The starting design is an antibody Fv that sits against a short helix, the following loop and nearby strands of its target, a DUF2835 domain-containing protein from Gammaproteobacteria. All structures and binding outcomes here are computed, not measured.

Starting design: VH: EVQLVQSGAEVKKPGSSVKVSCKASGYTFNKGLISWVRQAPGQGLEWMGEILLPLGETYYAQKFQGRVTITADESTSTAYMELSSLRSEDTAVYYCARWASGGAYSDYWGQGTLVTVSS VL: NFMLTQPHSVSESPGKTVTISCTRSSGDIFINYVQWYQQRPGSAPTTVIYRNNKRQSGVPDRFSGSIDSSSNSASLTISGLKTEDEADYYCQSADTDNNPLVFGGGTKLTVL

Target: MKEFYFTLSMSYSQCLAYYKGRISAVQVIDDAGRKIRFPANKLLPYMSQIGIRGRFRLLLDANNKFIRLDRVH

Here is the predicted structure of the unmutated complex.
């Protein structure tokens, strides 16, 4: 099991792309500078009219398959 | 069955406006995106803008910002695109197109509306 | 703001395979879904491929879509070409901020 921590800041306009269903993947840089990609629909629960601002923990299995995305703060 | 039926062809003078309608049937109109795309004679497809229902939020291509207005009327299940300050280069076939929301992907296109701008 | 570049025309014989390319000028091809439309003369466009590689209902399995991150491009591949495949083909994607949709310039496929 692999853990990745990152901060995400998205405007409402950026979140609309996800609601429209046009985005397939999210790519972020974690605290260690690693590029991480996960399915875009996993961000939908955290979106609001003010966008996303928060800190997240991503869990992947040994084969880099998505397990869980948690908001830490 | 889903259908998008557009208003008929129009001939317009430079400087005037045109309003094209797109009547939807066969689905719940107040969900998803209605996009407007045009095609000049012998040219490719050009996105003009869209309206996201039910919120009514509109998005316009930068090229058309200030000249295009997209609206919808839920009571008649009809979307509208109005283009003002018409020029000869606005001569094109104008299409409405629907995109399903929520992950299922089907799109439907109207039959197109020819708008001719000539003096 | 970005462009999608397609060849102006391609041609191939019946029964053969053709690939139509669609190269994205900026931003990563894999982030935003690519759609492919077919347009026959005098008709509205119809979807053949959506979400990079999914066939629309009623589209034969000889049509396929793919993306390639290394060349930052998408491809439409048509195998077993038939004369009825002769049409214009457009790719389409969106900006990362997702306000504008962008169409490629279109490719005229001739089946000779």
């Amino acid at each position: 099991m692999k853990e990745f921590y990152f901060t995400l800041s998205m405007s409402y306009s950026q979140c609309l792309a996800y609601y429209k269903g046009r985005i397939s993947a999210v790519q972020v840089i974690d605290d260690a500078g690693r590029k991480i990609r996960f399915p875009a629909n996993k961000l939908l629960p955290y979106m609001s009219q003010i966008g996303i601002r928060g800190r997240f923990r991503l869990l992947l299995d040994a084969n880099n398959k998505f397990i869980r995305l948690d908001r830490v703060h | 069955e889903v259908q998008l039926v557009q208003s008929g062809a129009e001939v317009k003078k430079p400087g005037s406006s045109v309003k094209v309608s797109c009547k939807a049937s066969g689905y719940t109109f107040n969900k998803g995106l209605i996009s407007w795309v045009r095609q000049a004679p012998g040219q490719g497809l050009e996105w003009m803008g869209e309206i996201l229902l039910p919120l009514g939020e509109t998005y316009y291509a930068q090229k058309f910002q200030g000249r295009v207005t997209i609206t919808a009327d839920e009571s008649t299940s009809t979307a509208y695109m109005e283009l003002s300050s018409l020029r000869s280069e606005d001569t094109a076939v104008y299409y409405c197109a629907r995109w399903a929301s929520g992950g299922a992907y089907s799109d439907y296109w109207g039959q197109g509306t020819l708008v001719t701008v000539s003096s | 703001n970005f462009m999608l570049t397609q060849p102006h025309s391609v041609s191939e014989s019946p029964g053969k395979t053709v690939t139509i390319s669609c190269t994205r000028s900026s931003g990563d091809i894999f982030i935003n879904y690519v759609q492919w439309y077919q347009q026959r003369p005098g008709s509205a466009p119809t979807t053949v491929i959506y979400r990079n590689n999914k066939r629309q209902s009623g589209v034969p399995d000889r049509f396929s879509g793919s993306i390639d991150s290394s060349s930052n491009s998408a491809s439409l591949t048509i195998s077993g070409l038939k004369t009825e495949d002769e049409a214009d083909y457009y790719c389409q994607s969106a900006d990362t901020d997702n306000n504008p949709l962008v169409f490629g310039g279109g490719t005229k496929l001739t089946v000779l």

Binder residues are marked HC (heavy chain) or LC (light chain), and unmarked residues belong to the target. Numbering is sequential along each chain.

HC Glu50 forms salt bridges with target Lys20 and Arg22. HC Leu33 and HC Tyr59 rest against Lys20, and the backbone of LC Asn98 hydrogen-bonds to it. LC Tyr33, LC Ala94 and LC Leu101 gather around Arg22. CDR-L1 makes backbone hydrogen bonds along the target loop, while LC Phe30 lies against Arg37.

## Variant 1

Q: HC Glu50, in CDR-H2, pairs with target Lys20 and Arg22. What does HC p.Glu50Asp do?

A: It ranks lower than the starting design, and no reliable pose emerges. Aspartate keeps the charge but is one carbon shorter, so it probably cannot reach both partners.

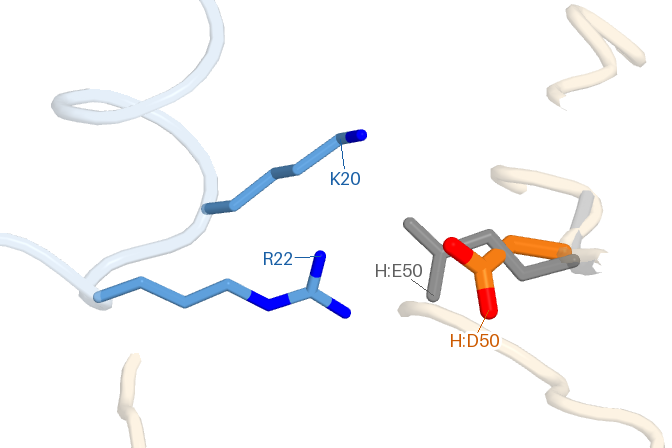
HC p.Glu50Asp is overlaid on the earlier pose near Lys20 and Arg22, with the old side chain gray, the new one orange and target residues blue. Each close-up shows one of several predicted models, with close polar atoms joined by dashes; the discussion ignores those that don't recur across predictions.

## Variant 2

Q: HC Glu57, in CDR-H2, grazes target Tyr12 and Leu16. LC Tyr33, in CDR-L1, lies across Arg22, Ile23 and Ser24 and shares a backbone hydrogen bond with Arg22. How does HC p.Glu57Met with LC p.Tyr33Leu fare?

A: The pair comes out behind in the prediction, with its placement uncertain. Losing the ring over the loop may matter, but this variant cannot separate the two replacements.

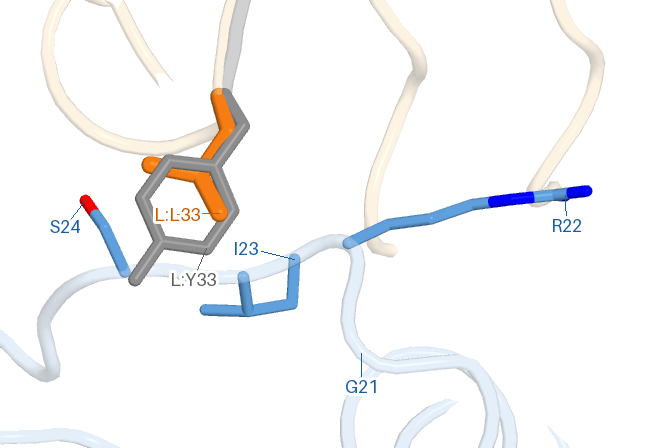
LC p.Tyr33Leu is overlaid on the earlier pose beside target Gly21 through Ser24.

## Variant 3

Q: LC Leu101, in CDR-L3, leans on target Arg22. What follows from LC p.Leu101Asp?

A: It is expected to reduce affinity, and its contacts are unresolved. An acid can attract arginine, but this position may instead supply nonpolar surface for the arginine to rest on.

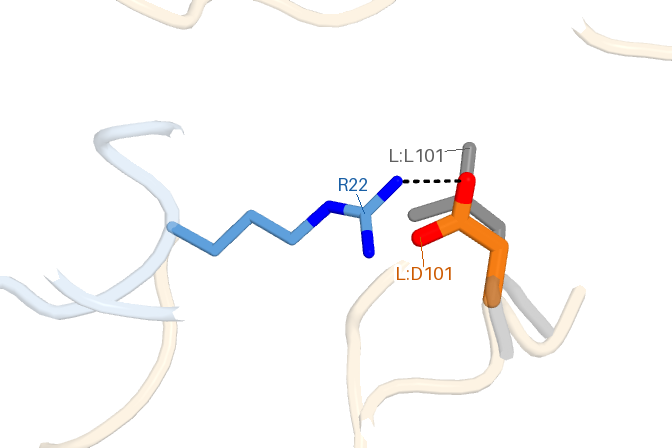
LC p.Leu101Asp is shown with target Arg22.

## Variant 4

Q: HC Leu33, in CDR-H1, sits against target Lys20. How does HC p.Leu33Phe compare?

A: This variant ranks lower and has no dependable pose. Both side chains are hydrophobic, but the larger, rigid ring may fit poorly beside the lysine.

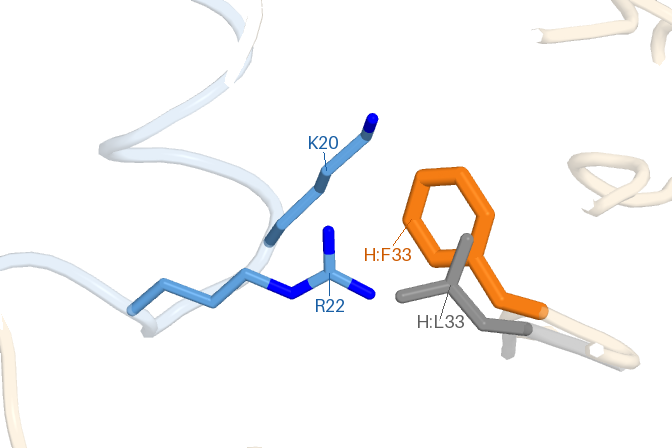
HC p.Leu33Phe is overlaid on the earlier pose near target Lys20 and Arg22.

## Variant 5

Q: HC Leu33 contacts target Lys20, while LC Ile31, in CDR-L1, shares a backbone hydrogen bond with Ser24. What about HC p.Leu33Tyr with LC p.Ile31Val?

A: Together they come out behind in the prediction, without a settled pose. The result fits the idea that a ring is unwelcome at HC position 33, although the smaller valine could also contribute.

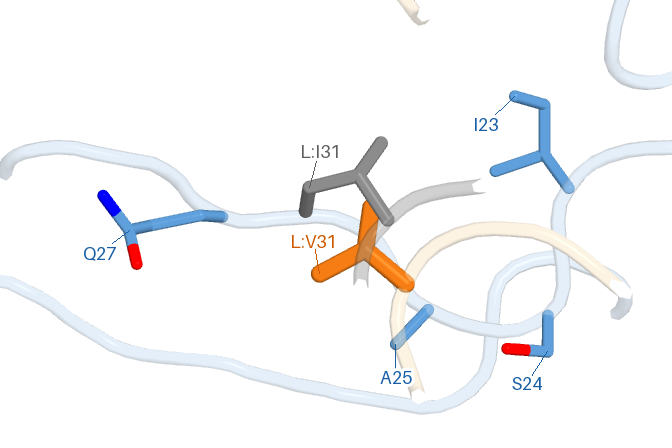
LC p.Ile31Val is shown with target Ile23, Ser24, Ala25 and Gln27.

## Variant 6

Q: LC Leu101 borders target Arg22. What is the effect of LC p.Leu101Tyr?

A: Reduced affinity is expected, and the new contacts cannot be assigned. Tyrosine may be too bulky. Taken with the aspartate result, this suggests a preference for a medium-sized aliphatic side chain.

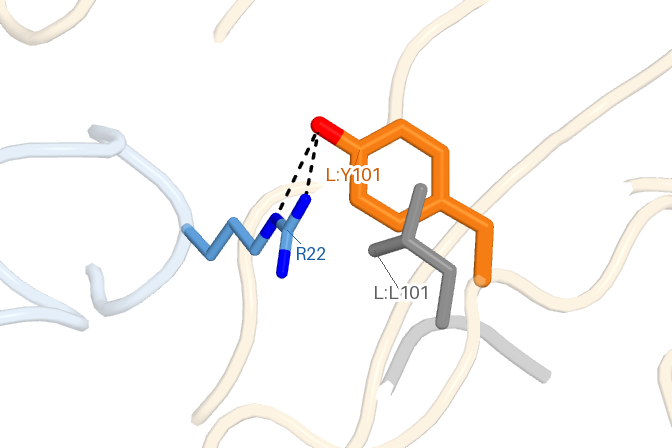
LC p.Leu101Tyr appears beside target Arg22.

## Variant 7

Q: HC Ser35, in CDR-H1, only brushes target Arg22. How does HC p.Ser35Arg rank?

A: It ranks lower, with no clear binding geometry. A long, positive side chain would plausibly crowd and repel the target's arginine.

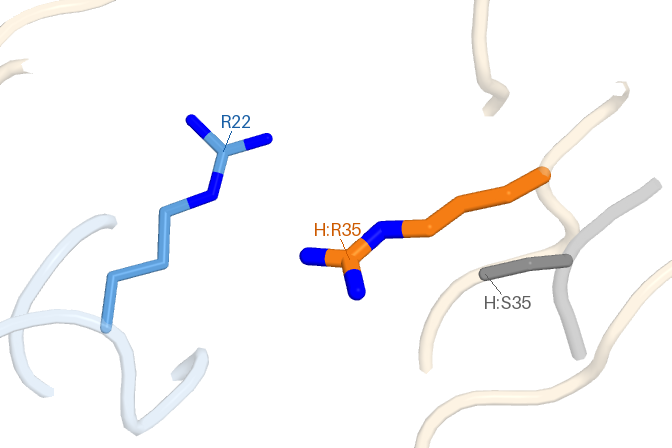
HC p.Ser35Arg is shown with target Arg22.

## Variant 8

Q: HC Tyr59, in CDR-H2, rests on target Leu16 and Lys20, and LC Tyr33 covers Arg22 through Ser24. What happens with HC p.Tyr59Arg and LC p.Tyr33His?

A: The prediction puts this combination behind and leaves its pose in doubt. Arginine would bring positive charge near Lys20, and histidine offers the loop a smaller ring. Either or both could be responsible.

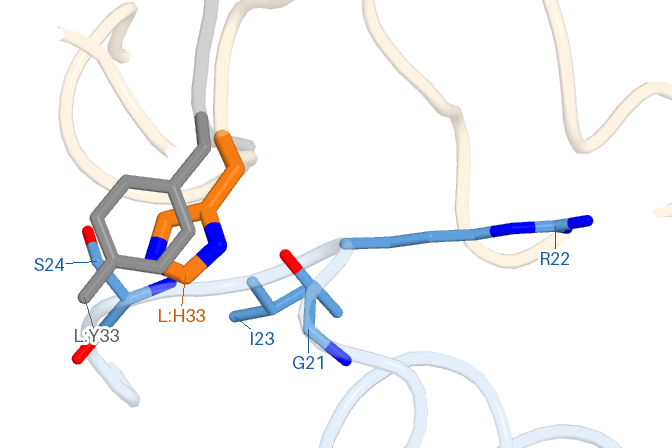
LC p.Tyr33His is shown with target Gly21 through Ser24.

## Variant 9

Q: LC Ile31 bonds to target Ser24, backbone to backbone. What does LC p.Ile31Asp do?

A: It is expected to reduce affinity, and no trustworthy pose results. Aspartate could make the same backbone bond, so that contact alone does not explain the outcome. Perhaps isoleucine helps hold CDR-L1 in shape.

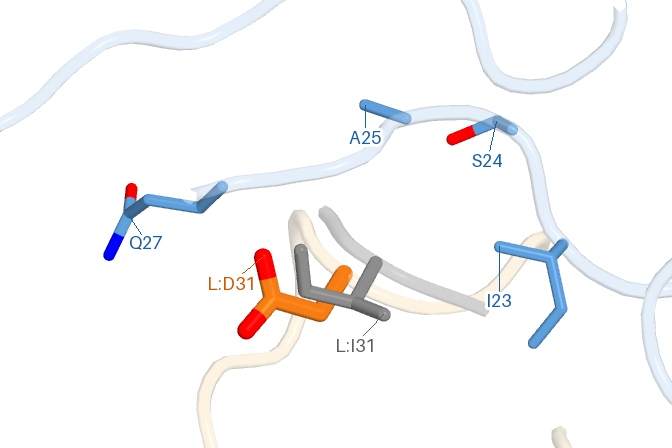
LC p.Ile31Asp is overlaid on the earlier pose near target Ile23, Ser24, Ala25 and Gln27.

## Variant 10

Q: LC Asn98, in CDR-L3, hydrogen-bonds through its backbone to target Lys20. How does LC p.Asn98Thr fare?

A: It ranks about level with the running best and is not carried forward. Threonine has no consistent target contact, which suggests that the original bond contributes little.

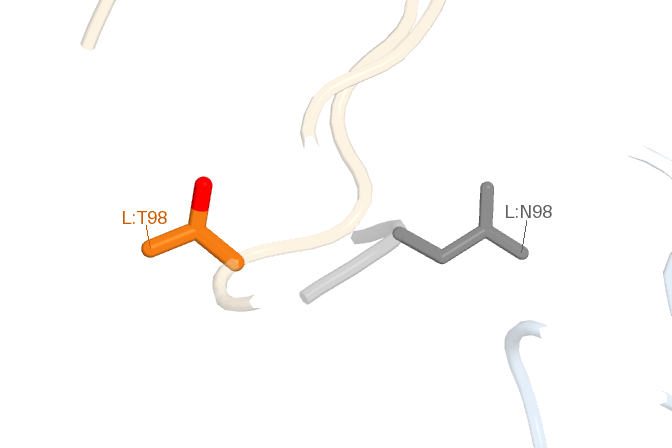
LC p.Asn98Thr is shown with the old binder overlaid on the new pose and no target residue near enough to draw.

## Variant 11

Q: LC Tyr33 spans target Arg22, Ile23 and Ser24. What does LC p.Tyr33Leu do on its own?

A: It comes out behind in the prediction and cannot be placed reliably. This replacement is therefore unfavorable even without its partner from variant 2. Tyrosine's broad ring probably covers the loop in a way leucine cannot.

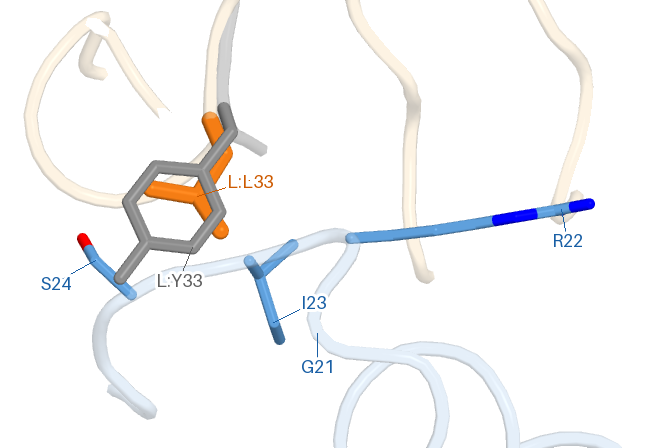
LC p.Tyr33Leu appears beside target Gly21 through Ser24.

## Variant 12

Q: LC Ala94, in CDR-L3, touches target Arg22. What follows from LC p.Ala94Ser?

A: The variant ranks higher and becomes the running best. Serine keeps the Arg22 contact, and LC Ile31 now rests against Ala25. A small polar group may suit the arginine's surroundings, but no new hydrogen bond appears, so the reason is uncertain.

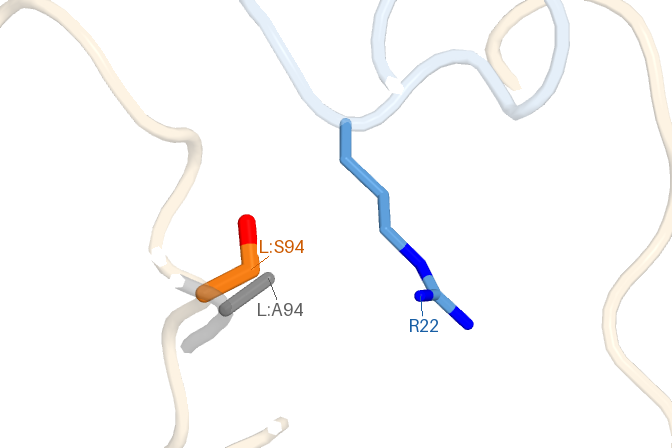
LC p.Ala94Ser is shown with target Arg22.

## Variant 13

Q: In CDR-H3, HC Trp99 skims target Arg22, and HC Ser101 has no lasting target contact. What happens when HC p.Trp99Glu and HC p.Ser101Ile are added to the running best?

A: They are expected to enhance affinity greatly, and both are carried forward. HC Glu99 forms a salt bridge with Arg22, and HC Ile101 lies against Tyr19. HC Leu52 also reaches Tyr19, while HC Gly102 gains a backbone-to-backbone hydrogen bond with Lys20. Charge pairing and hydrophobic packing plausibly both help, although this variant cannot apportion the gain.

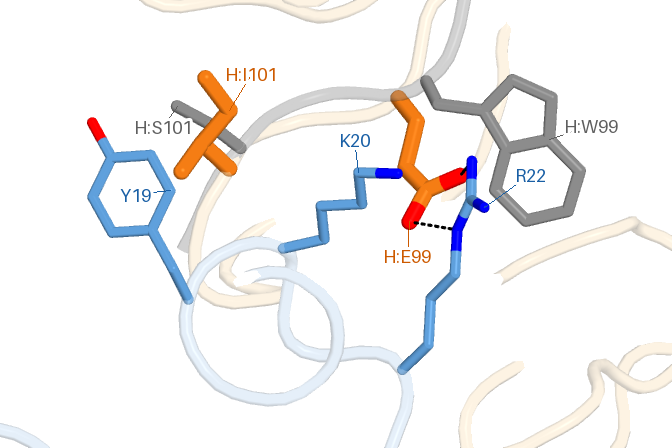
HC p.Trp99Glu and HC p.Ser101Ile are shown with target Tyr19, Lys20 and Arg22.

## Variant 14

Q: HC Glu99 now forms a salt bridge with target Arg22. How does HC p.Glu99Gln compare?

A: It ranks lower, so glutamate stays. Glutamine hydrogen-bonds to Arg22 and the Lys20 backbone, but the salt bridge is gone. So are the HC Gly102 bond to Lys20, the LC Ser94 contact with Arg22 and a bond from the LC Asn99 backbone to Arg22. Because the two side chains are similar in size, the charge itself probably matters.

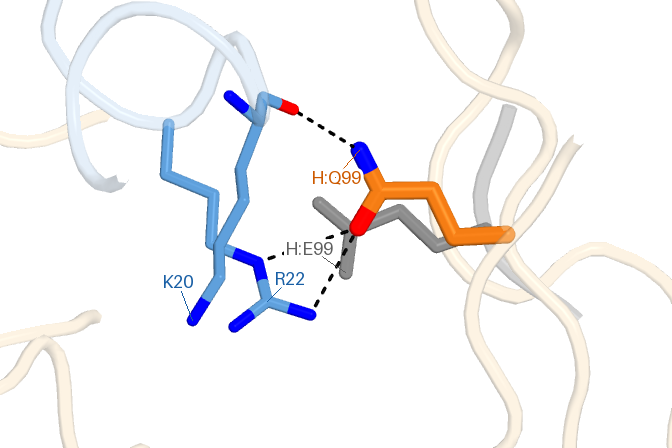
HC p.Glu99Gln is shown with target Lys20 and Arg22.

## Variant 15

Q: LC Ser94 sits against target Arg22. What is the effect of LC p.Ser94Gln?

A: The variant comes out behind in the prediction, and serine is retained. Glutamine still touches Arg22 and hydrogen-bonds to its backbone, while LC Ile31 gains a backbone bond with Ala25. However, LC Asn99 loses its contact with Ala17 and its bond to Arg22. The longer side chain may displace part of CDR-L3, costing more than the new bonds return.

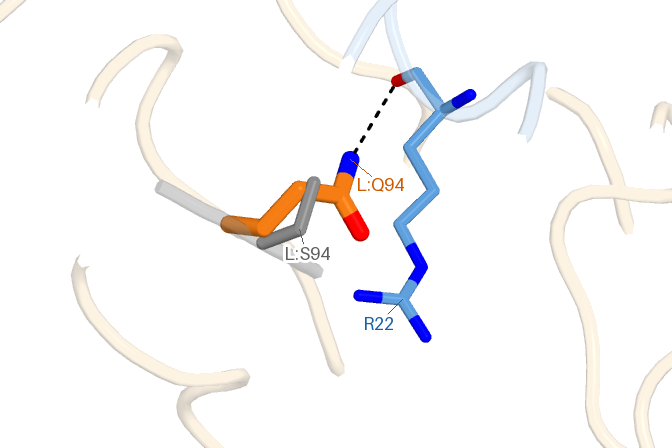
LC p.Ser94Gln appears beside target Arg22.

## Variant 16

Q: In the running best, HC Glu57 lies against target Tyr12 and hydrogen-bonds to it. How does HC p.Glu57Ile fare?

A: It comes out ahead in the prediction and becomes the running best. Isoleucine makes only a glancing contact with Leu16. LC Ile31 gains a backbone bond with Ala25, while HC Leu52 loses its contact with Tyr19 and HC Tyr59 its contact with Leu16. These changes do not readily explain the gain.

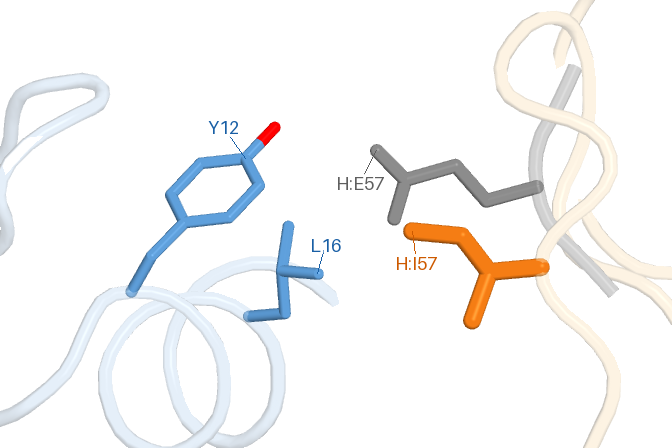
HC p.Glu57Ile is shown with target Tyr12 and Leu16.

## What the predictions favor

The best design overall is variant 16, which ranks far higher than the start. It carries HC p.Glu57Ile, HC p.Trp99Glu, HC p.Ser101Ile and LC p.Ala94Ser.

Final design: VH: EVQLVQSGAEVKKPGSSVKVSCKASGYTFNKGLISWVRQAPGQGLEWMGEILLPLGITYYAQKFQGRVTITADESTSTAYMELSSLRSEDTAVYYCAREAIGGAYSDYWGQGTLVTVSS VL: NFMLTQPHSVSESPGKTVTISCTRSSGDIFINYVQWYQQRPGSAPTTVIYRNNKRQSGVPDRFSGSIDSSSNSASLTISGLKTEDEADYYCQSSDTDNNPLVFGGGTKLTVL

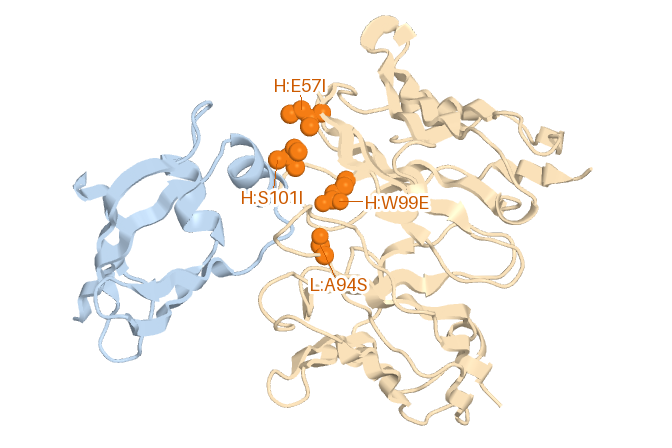
The whole final complex is shown with the target pale blue, the binder pale orange and side chains that differ from the start as orange spheres.

Its confidently modelled interface centers on target Lys20 and Arg22. The predictions favor meeting these charges with glutamates at HC positions 50 and 99, where reach and charge, respectively, appear to matter. Around them, they favor HC Leu33 against Lys20, LC Leu101 and the small LC Ser94 against Arg22, and LC Tyr33 across the loop. LC Ile31 extends the backbone pairing to Ser24 and Ala25. Isoleucine is also preferred over glutamate at HC position 57, for unclear reasons. HC Ile101 on Tyr19 and HC Tyr59 on Lys20 belong to the favored arrangement, though neither is tested alone.

The predictions disfavor shortening the acid at HC position 50, neutralizing the one at HC position 99, or placing arginine beside Arg22 at HC position 35. They also argue against rings at HC position 33 and LC position 101, aspartate at LC positions 31 and 101, leucine at LC position 33 and glutamine at LC position 94. Overall, they favor acids that reach the target's lysine and arginine, enclosed by side chains that fit without crowding.